Designing a helical minibinder for a Clostridium metal-binding protein

The binding site on this Clostridium metal-binding protein posed a problem of mixed chemistry. Hydrophobic side chains lay among charged groups and polar amides, spread over helices and loops. A partner had to cover the nonpolar surface without stripping water from polar groups and leaving them unpaired.

Target sequence: MSIKKYINYRFKELNIEELIKFHNPKLIKGYCKQCKKYSTVWSCPEFNFNELELLKSYNYVYLIHSKIYIRDICKSTMDEYYNNLLNIIPEVKDYKDDMGKNFNTLYFSGRLYLDNMLLRIEESYKHSLAIVSGRCLYCNPCEKTKGKKCINPEKLRYSLEALSIDVSSLLKYSLNEEIQWSNDEASNYITCVSALLSKNLIKIDELEDRIIHF

Starting binder, 91 residues: MTPEQERLYHRDAIGTLRDMVRAAEADDQRVFAIGLIVLKIVFNLDSPYFREVVAIYDAQGGDVSDPAIKERVIGLLRQAIEETERRLAAV

In the starting design, binder helix 1 formed salt bridges with target R120, K155 and R210, while helix 2 lay against target I88, L112 and Y138. Each step below changed the template, meaning the best design so far, and was compared with it. All structures and outcomes were computed, and none was checked by experiment.

1. Judged against the template, the D28S/A33L/F43I variant's predicted hold on the target was far looser. Binder D28, in a loop, had hydrogen-bonded to target N152. On helix 2, A33 had rested against target I88, and F43 had grazed target N116 and F214. The variant could not be placed reliably on the target, so its new contacts were unknown. Leucine may have been too bulky for the space beside I88, but no single change could be blamed. The template was retained.

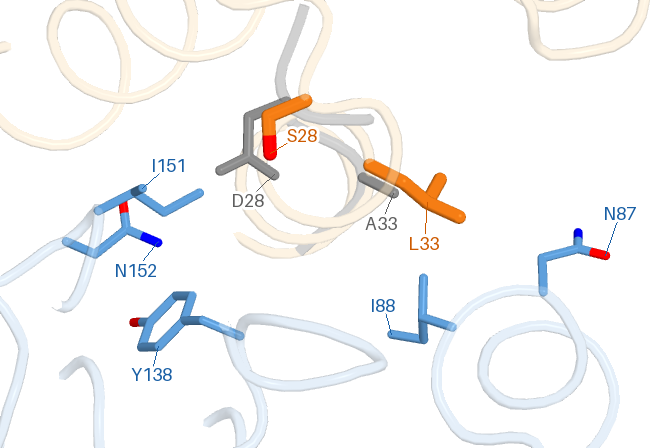
Binder changes A33L and D28S near target I88, Y138 and N152, with old side chains gray, new ones orange and target residues blue. Each close-up shows one of several predicted models, with close polar atoms joined by dashes; some don't hold up in repeat predictions, and the text doesn't count them.

2. The D12L/R30Y/I37L variant was predicted to bind far worse and was dropped. Binder D12, on helix 1, had formed a salt bridge with target R210. On helix 2, R30 had hydrogen-bonded to the backbone of target L137, and I37 had touched target N84 and I88. Again, no dependable binding geometry emerged. Leucine could not replace the charge at position 12, a plausible cost, although the other changes may have contributed.

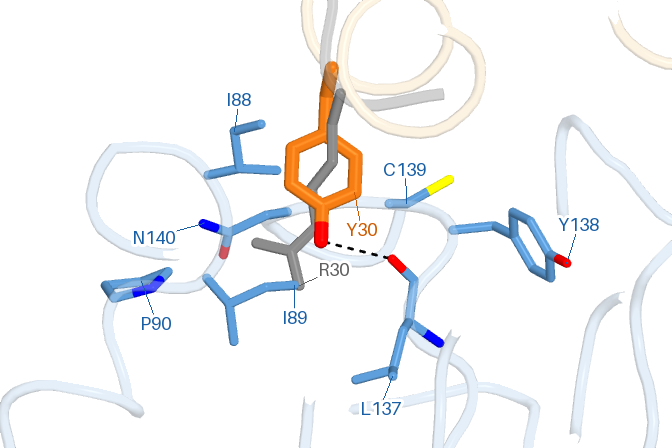
Binder change R30Y beside target I88 and the L137 to N140 segment.

3. Our model suggested that K40R did not affect recognition of the target. At this helix 2 position, arginine hydrogen-bonded to target N84 just as lysine had, consistent with either donor suiting the amide. A bond also appeared between binder T16 and target N116, without evident benefit. The template kept K40.

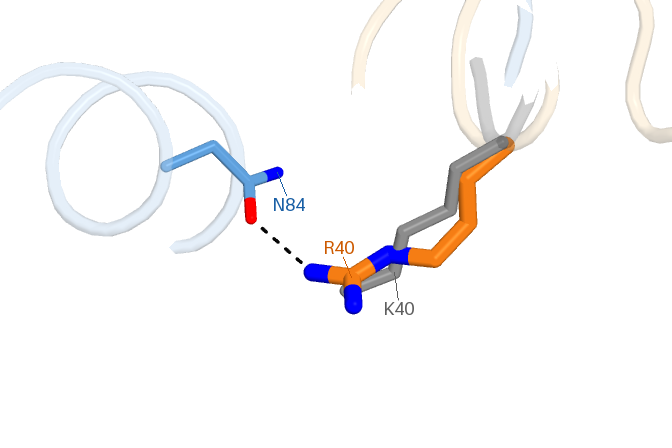
Binder change K40R beside target N84.

4. According to the prediction, Q5R made the binder no better or worse at holding the target. Near the start of helix 1, a hydrogen bond to target D209 became a salt bridge, and the arginine also bonded to target H213. Elsewhere, binder K40 and I41 lost their bonds to target N84 and S2. Exposed charge pairs often yield little because water already solvates them well. The change was set aside.

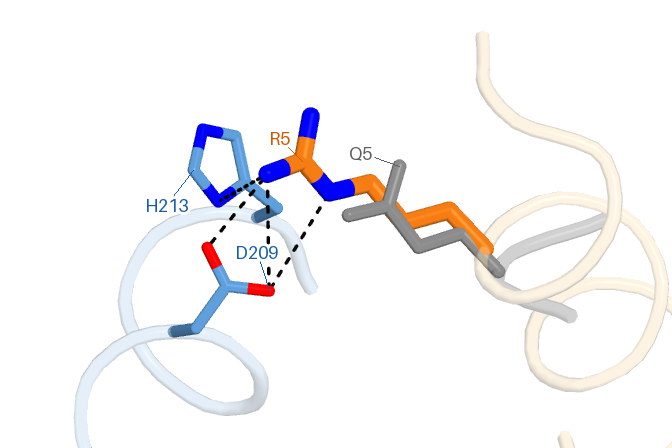
Binder change Q5R with target D209 and H213.

5. With I37F, predicted recognition of the target improved greatly. Isoleucine at this helix 2 position had reached only target N84 and I88. Phenylalanine kept those contacts and extended to target L85, S109 and L112. The larger ring probably filled a mostly nonpolar hollow between target helices that isoleucine had left partly empty. The gain came despite the loss of the backbone bond from binder I41 to target S2, and this variant became the template.

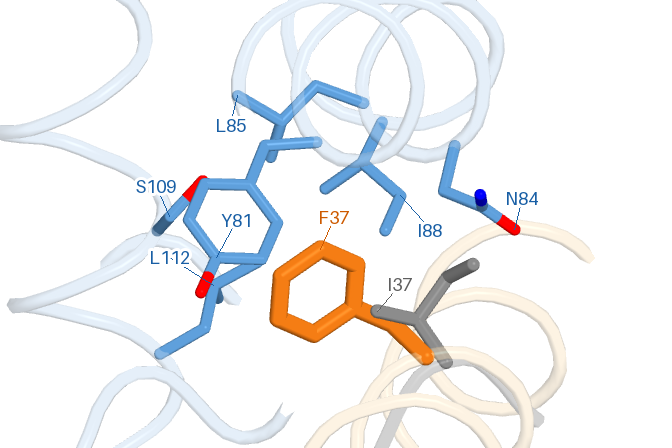
Binder change I37F among target Y81, N84, L85, I88, S109 and L112.

6. Against this template, the Q5R/G35E/V42G variant's modelled hold was firmer. Binder R5 paired with target D209. On helix 2, G35 had made no lasting contact, whereas E35 formed a salt bridge with target K155. V42G gave up packing against target Y113 and F214, but the backbone at binder positions 41 and 42 now bonded to target S2, and I41 gained a main-chain bond and packing with target I3.

Removing the valine may have let the target's N-terminus approach more closely. Since Q5R alone had been neutral earlier, the other changes were likelier sources of the gain, though neither was isolated. All three were carried forward in the new template.

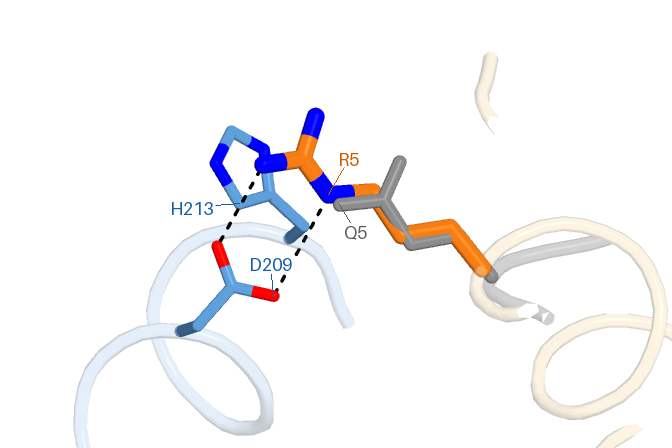
Binder change Q5R, one of this step's changes, with target D209 and H213.

7. The G15A variant brought no predicted gain or loss in binding. Glycine on helix 1 had only brushed target R120, and the added methyl group packed against it. Alanine generally favors a helix, but so small a contact with a flexible side chain apparently mattered little. G15 remained.

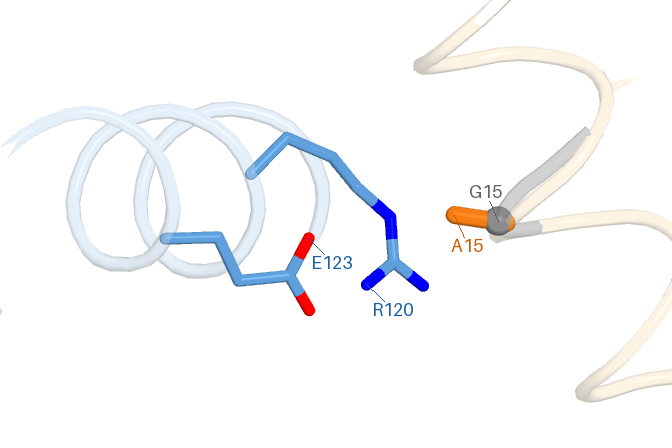
Binder change G15A near target R120 and E123.

8. Our model suggested that I34Y/F37L/Y57N severely hindered recognition. On helix 2, Y34 still touched target L112 and Y138 but exchanged I88 for L137, while L37 no longer reached target S109. On helix 3, N57 lost the hydrogen bond and packing that tyrosine had made with target N87. Shrinking residue 37 probably loosened the hydrophobic fit, although its share could not be separated from the others. The variant was discarded.

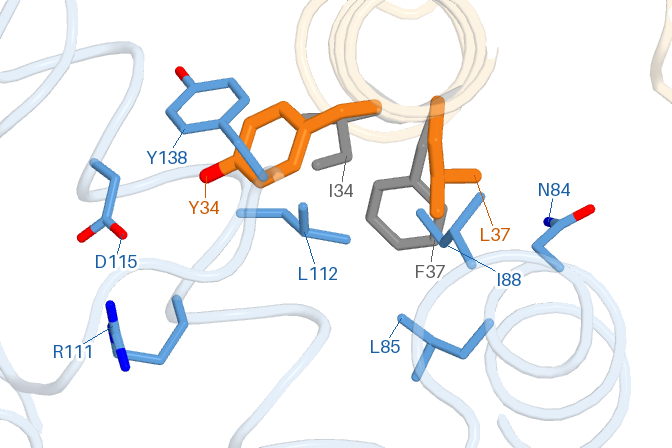
Binder changes F37L and I34Y near target L85, I88, L112 and Y138.

9. By prediction, R30D left the binder no better or worse at holding the target. Arginine had lain along target Y138, C139 and N140 and bonded to the backbone of target I88 and L137. The shorter aspartate touched only C139 and N140, bonding to the backbone of the latter. Tolerance of a reversed charge suggested that this position was exposed and undemanding. The template kept R30.

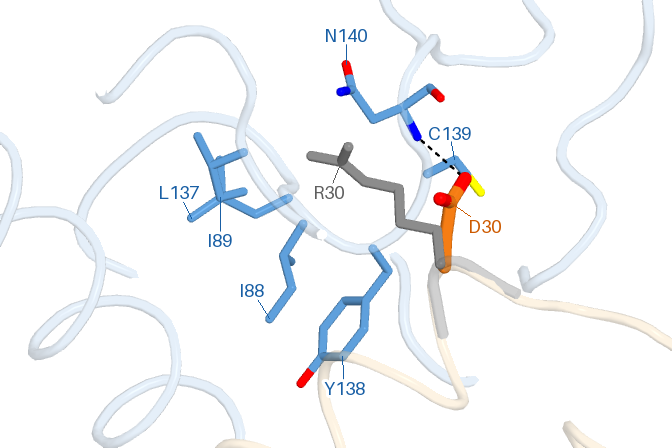
Binder change R30D beside target I88 and the L137 to N140 loop.

10. With T16V/F43M/Y57L, recognition was expected to continue unaltered. On helix 1, V16 packed against target R120, which threonine had scarcely reached. Binder M43 preserved the contact with target F214, while L57 lost touch with target N87. The tyrosine's bond to N87 therefore seemed dispensable, unless the other changes had compensated. None was adopted.

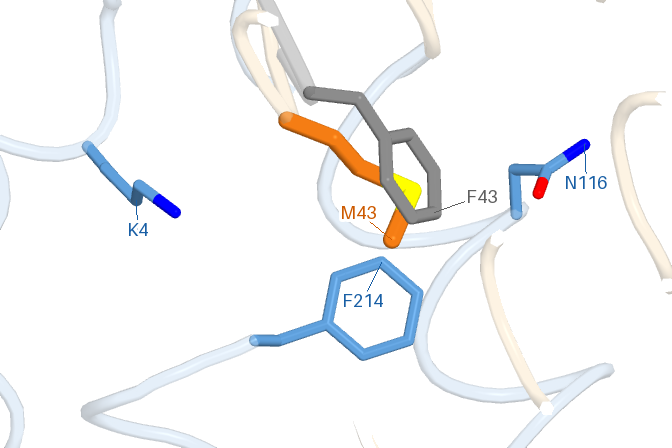
Binder change F43M near target K4, N116 and F214.

11. Compared with the template, the R5Y variant's computed hold was neither firmer nor looser. Tyrosine replaced the salt bridge to target D209 with a hydrogen bond and packed against both D209 and target H213. A neutral donor apparently served as well as a charged one, and R5 stayed.

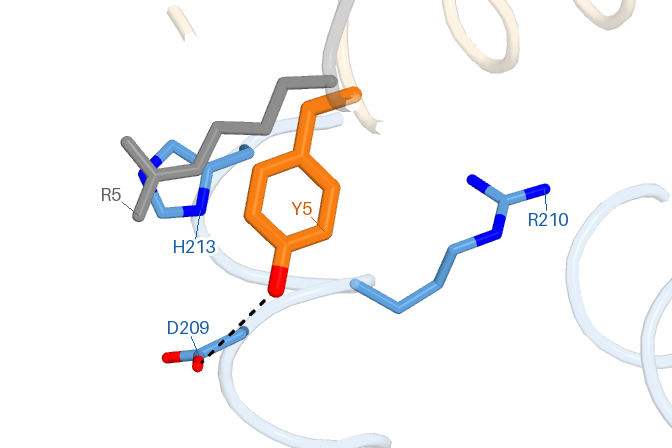
Binder change R5Y with target D209, R210 and H213.

12. The I34E/F37L/V38L variant was predicted to bind much worse and was rejected. All three changes lay on helix 2. Binder E34 gained a hydrogen bond to target N116 but lost target I88 and placed a carboxylate beside target L112. L37 lost target L85 and S109, while L38 added target Y113 to its contact with N116. Partly burying a charge and removing the ring could each have been costly. F37L was shared with step 8, but both times position 34 had changed too.

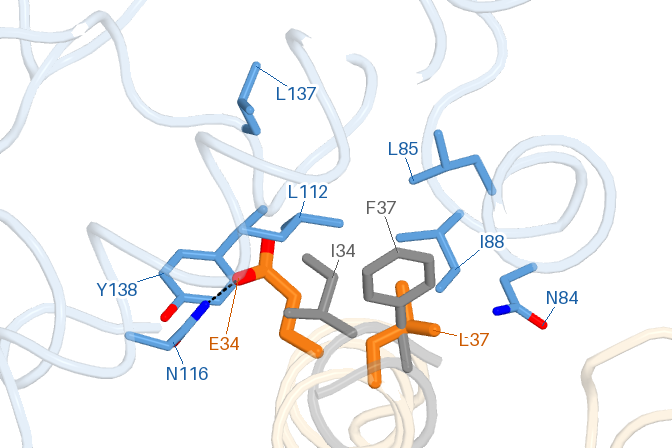
Binder changes F37L and I34E among target L85, I88, L112, N116 and Y138.

13. Our model suggested that R30K had no effect on recognition. Lysine kept the arginine's packing and its bonds to the backbone of target I88 and L137, and added a bond to the backbone of target C139. As with aspartate, rearranging the bonds to this loop seemed to matter little. The template was unchanged.

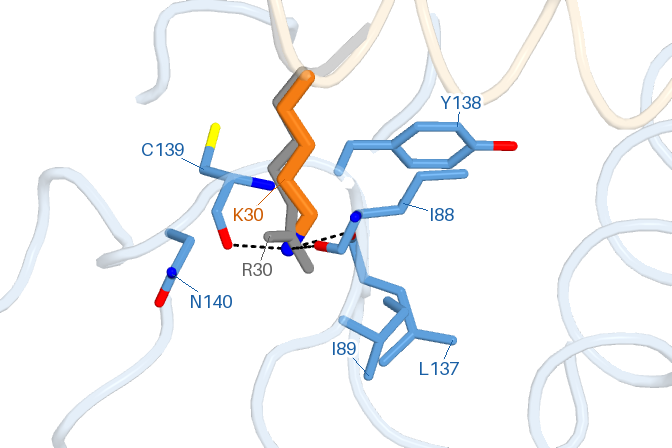
Binder change R30K beside target I88, L137, Y138 and C139.

14. According to the prediction, T16S neither helped nor harmed the binder's hold. Threonine had made only glancing contact with target N116 and R120, whereas serine hydrogen-bonded to R120. The new bond may merely have replaced one to water, and T16 was retained.

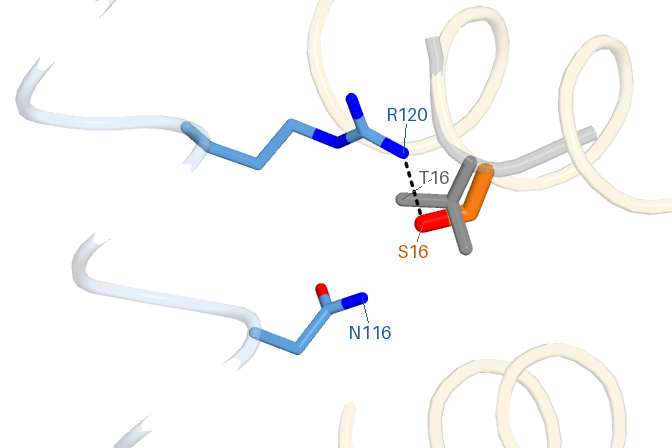
Binder change T16S near target N116 and R120.

15. With the reversion R5Q, predicted recognition stayed level. The salt bridge to target D209 returned to a hydrogen bond, and packing against target H213 persisted. This further suggested that the gain in step 6 had come from G35E, V42G or both. The template kept R5.

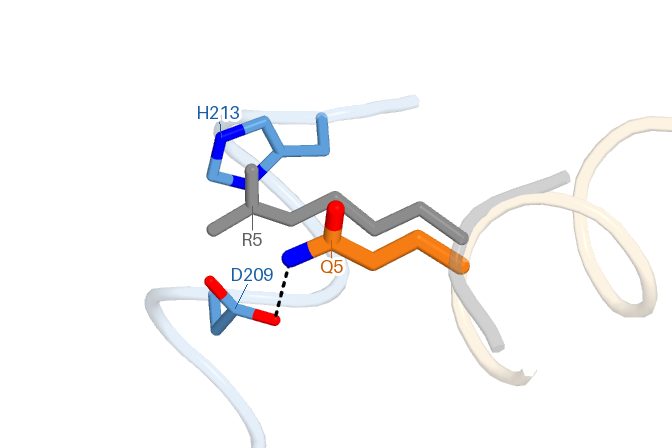
Binder change R5Q with target D209 and H213.

16. Judged against the template, the R30G variant's predicted hold was about as firm. Glycine gave up the arginine's bonds to the backbone of target I88 and L137 and only skimmed target Y138. That the whole side chain could go implied that its extensive contacts had supplied little net binding energy. With nothing gained, R30 stayed.

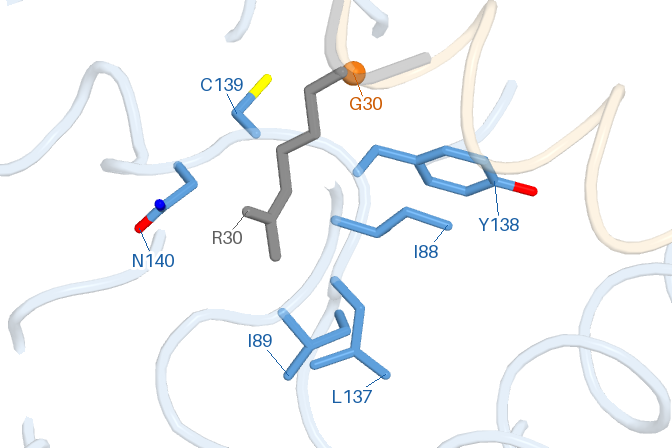
Binder change R30G near target I88 and the L137 to N140 loop.

17. The I34M variant showed neither gain nor loss in modelled binding. Methionine preserved the contacts with target I88, L112 and Y138 and added L137, while binder G42 lost its backbone bond to target S2. A flexible nonpolar chain apparently suited this patch as well as a branched one. I34 was kept.

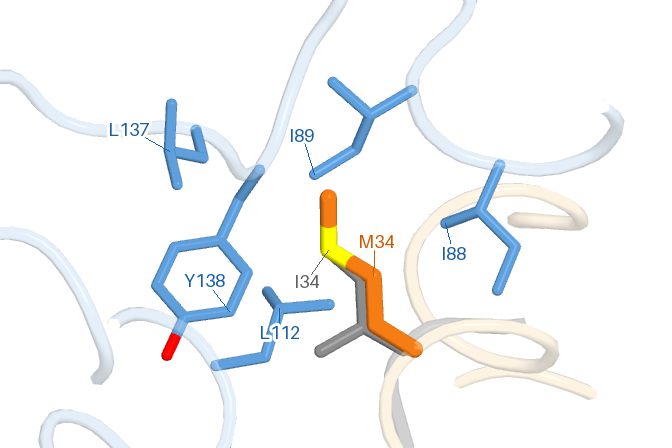
Binder change I34M among target I88, L112, L137 and Y138.

18. Our model suggested that D28N left recognition unaffected. Asparagine in the binder loop maintained the hydrogen bond to target N152. An amide partner needs no charge, which probably explained the tolerance. The change was not adopted.

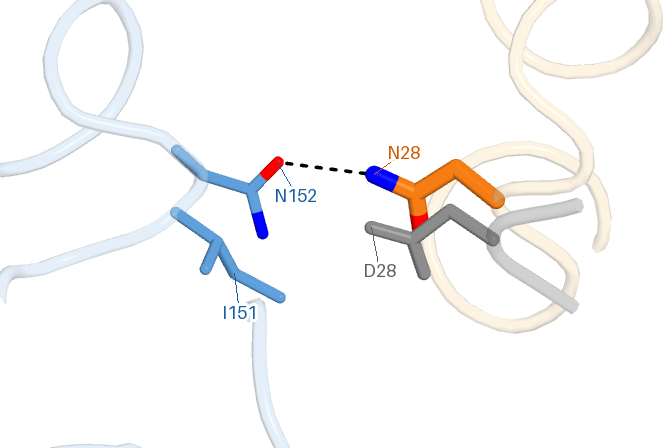
Binder change D28N beside target I151 and N152.

The best design overall was the template from step 6, carrying Q5R/G35E/I37F/V42G. It had a confidently modelled interface and was predicted to bind far better than the starting design.

Final sequence: MTPERERLYHRDAIGTLRDMVRAAEADDQRVFAIELFVLKIGFNLDSPYFREVVAIYDAQGGDVSDPAIKERVIGLLRQAIEETERRLAAV

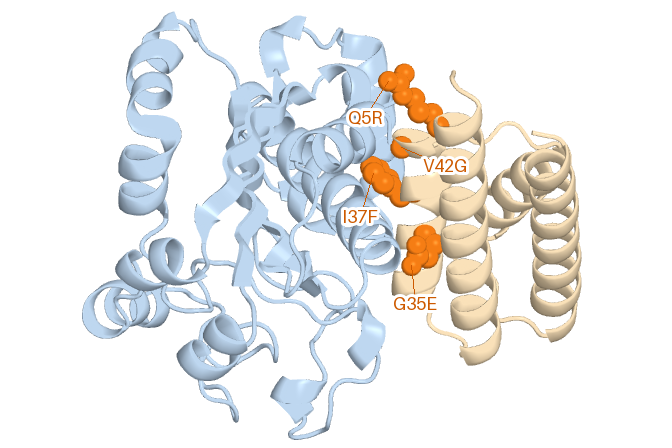
The final complex, with the target pale blue, the binder pale orange and side chains that differ from the start shown as orange spheres.

The predictions favored, above all, phenylalanine at binder position 37, reaching target L85, I88, S109 and L112, with a nonpolar neighbor such as isoleucine or methionine at 34. They also favored the combination of glutamate at 35, facing target K155, and glycine at 42, where the binder backbone met the target's N-terminus. Binder D12 and D19 paired with target R210, R120 and K155 in both the starting and final designs, though their importance was never isolated.

Other positions were permissive. Position 5 accepted glutamine, arginine or tyrosine, and position 30 accepted arginine, lysine, aspartate or glycine. Conservative changes at 28 and 40 were neutral, as were added contacts from 15 and 16 to target R120.

The predictions argued against pairing a smaller residue at 37 with tyrosine or glutamate at 34. They also urged caution over enlarging A33 or removing the charge of D12, although each was seen only alongside other changes. On this target, they favored close hydrophobic packing by helix 2 over additional hydrogen bonds at the margins.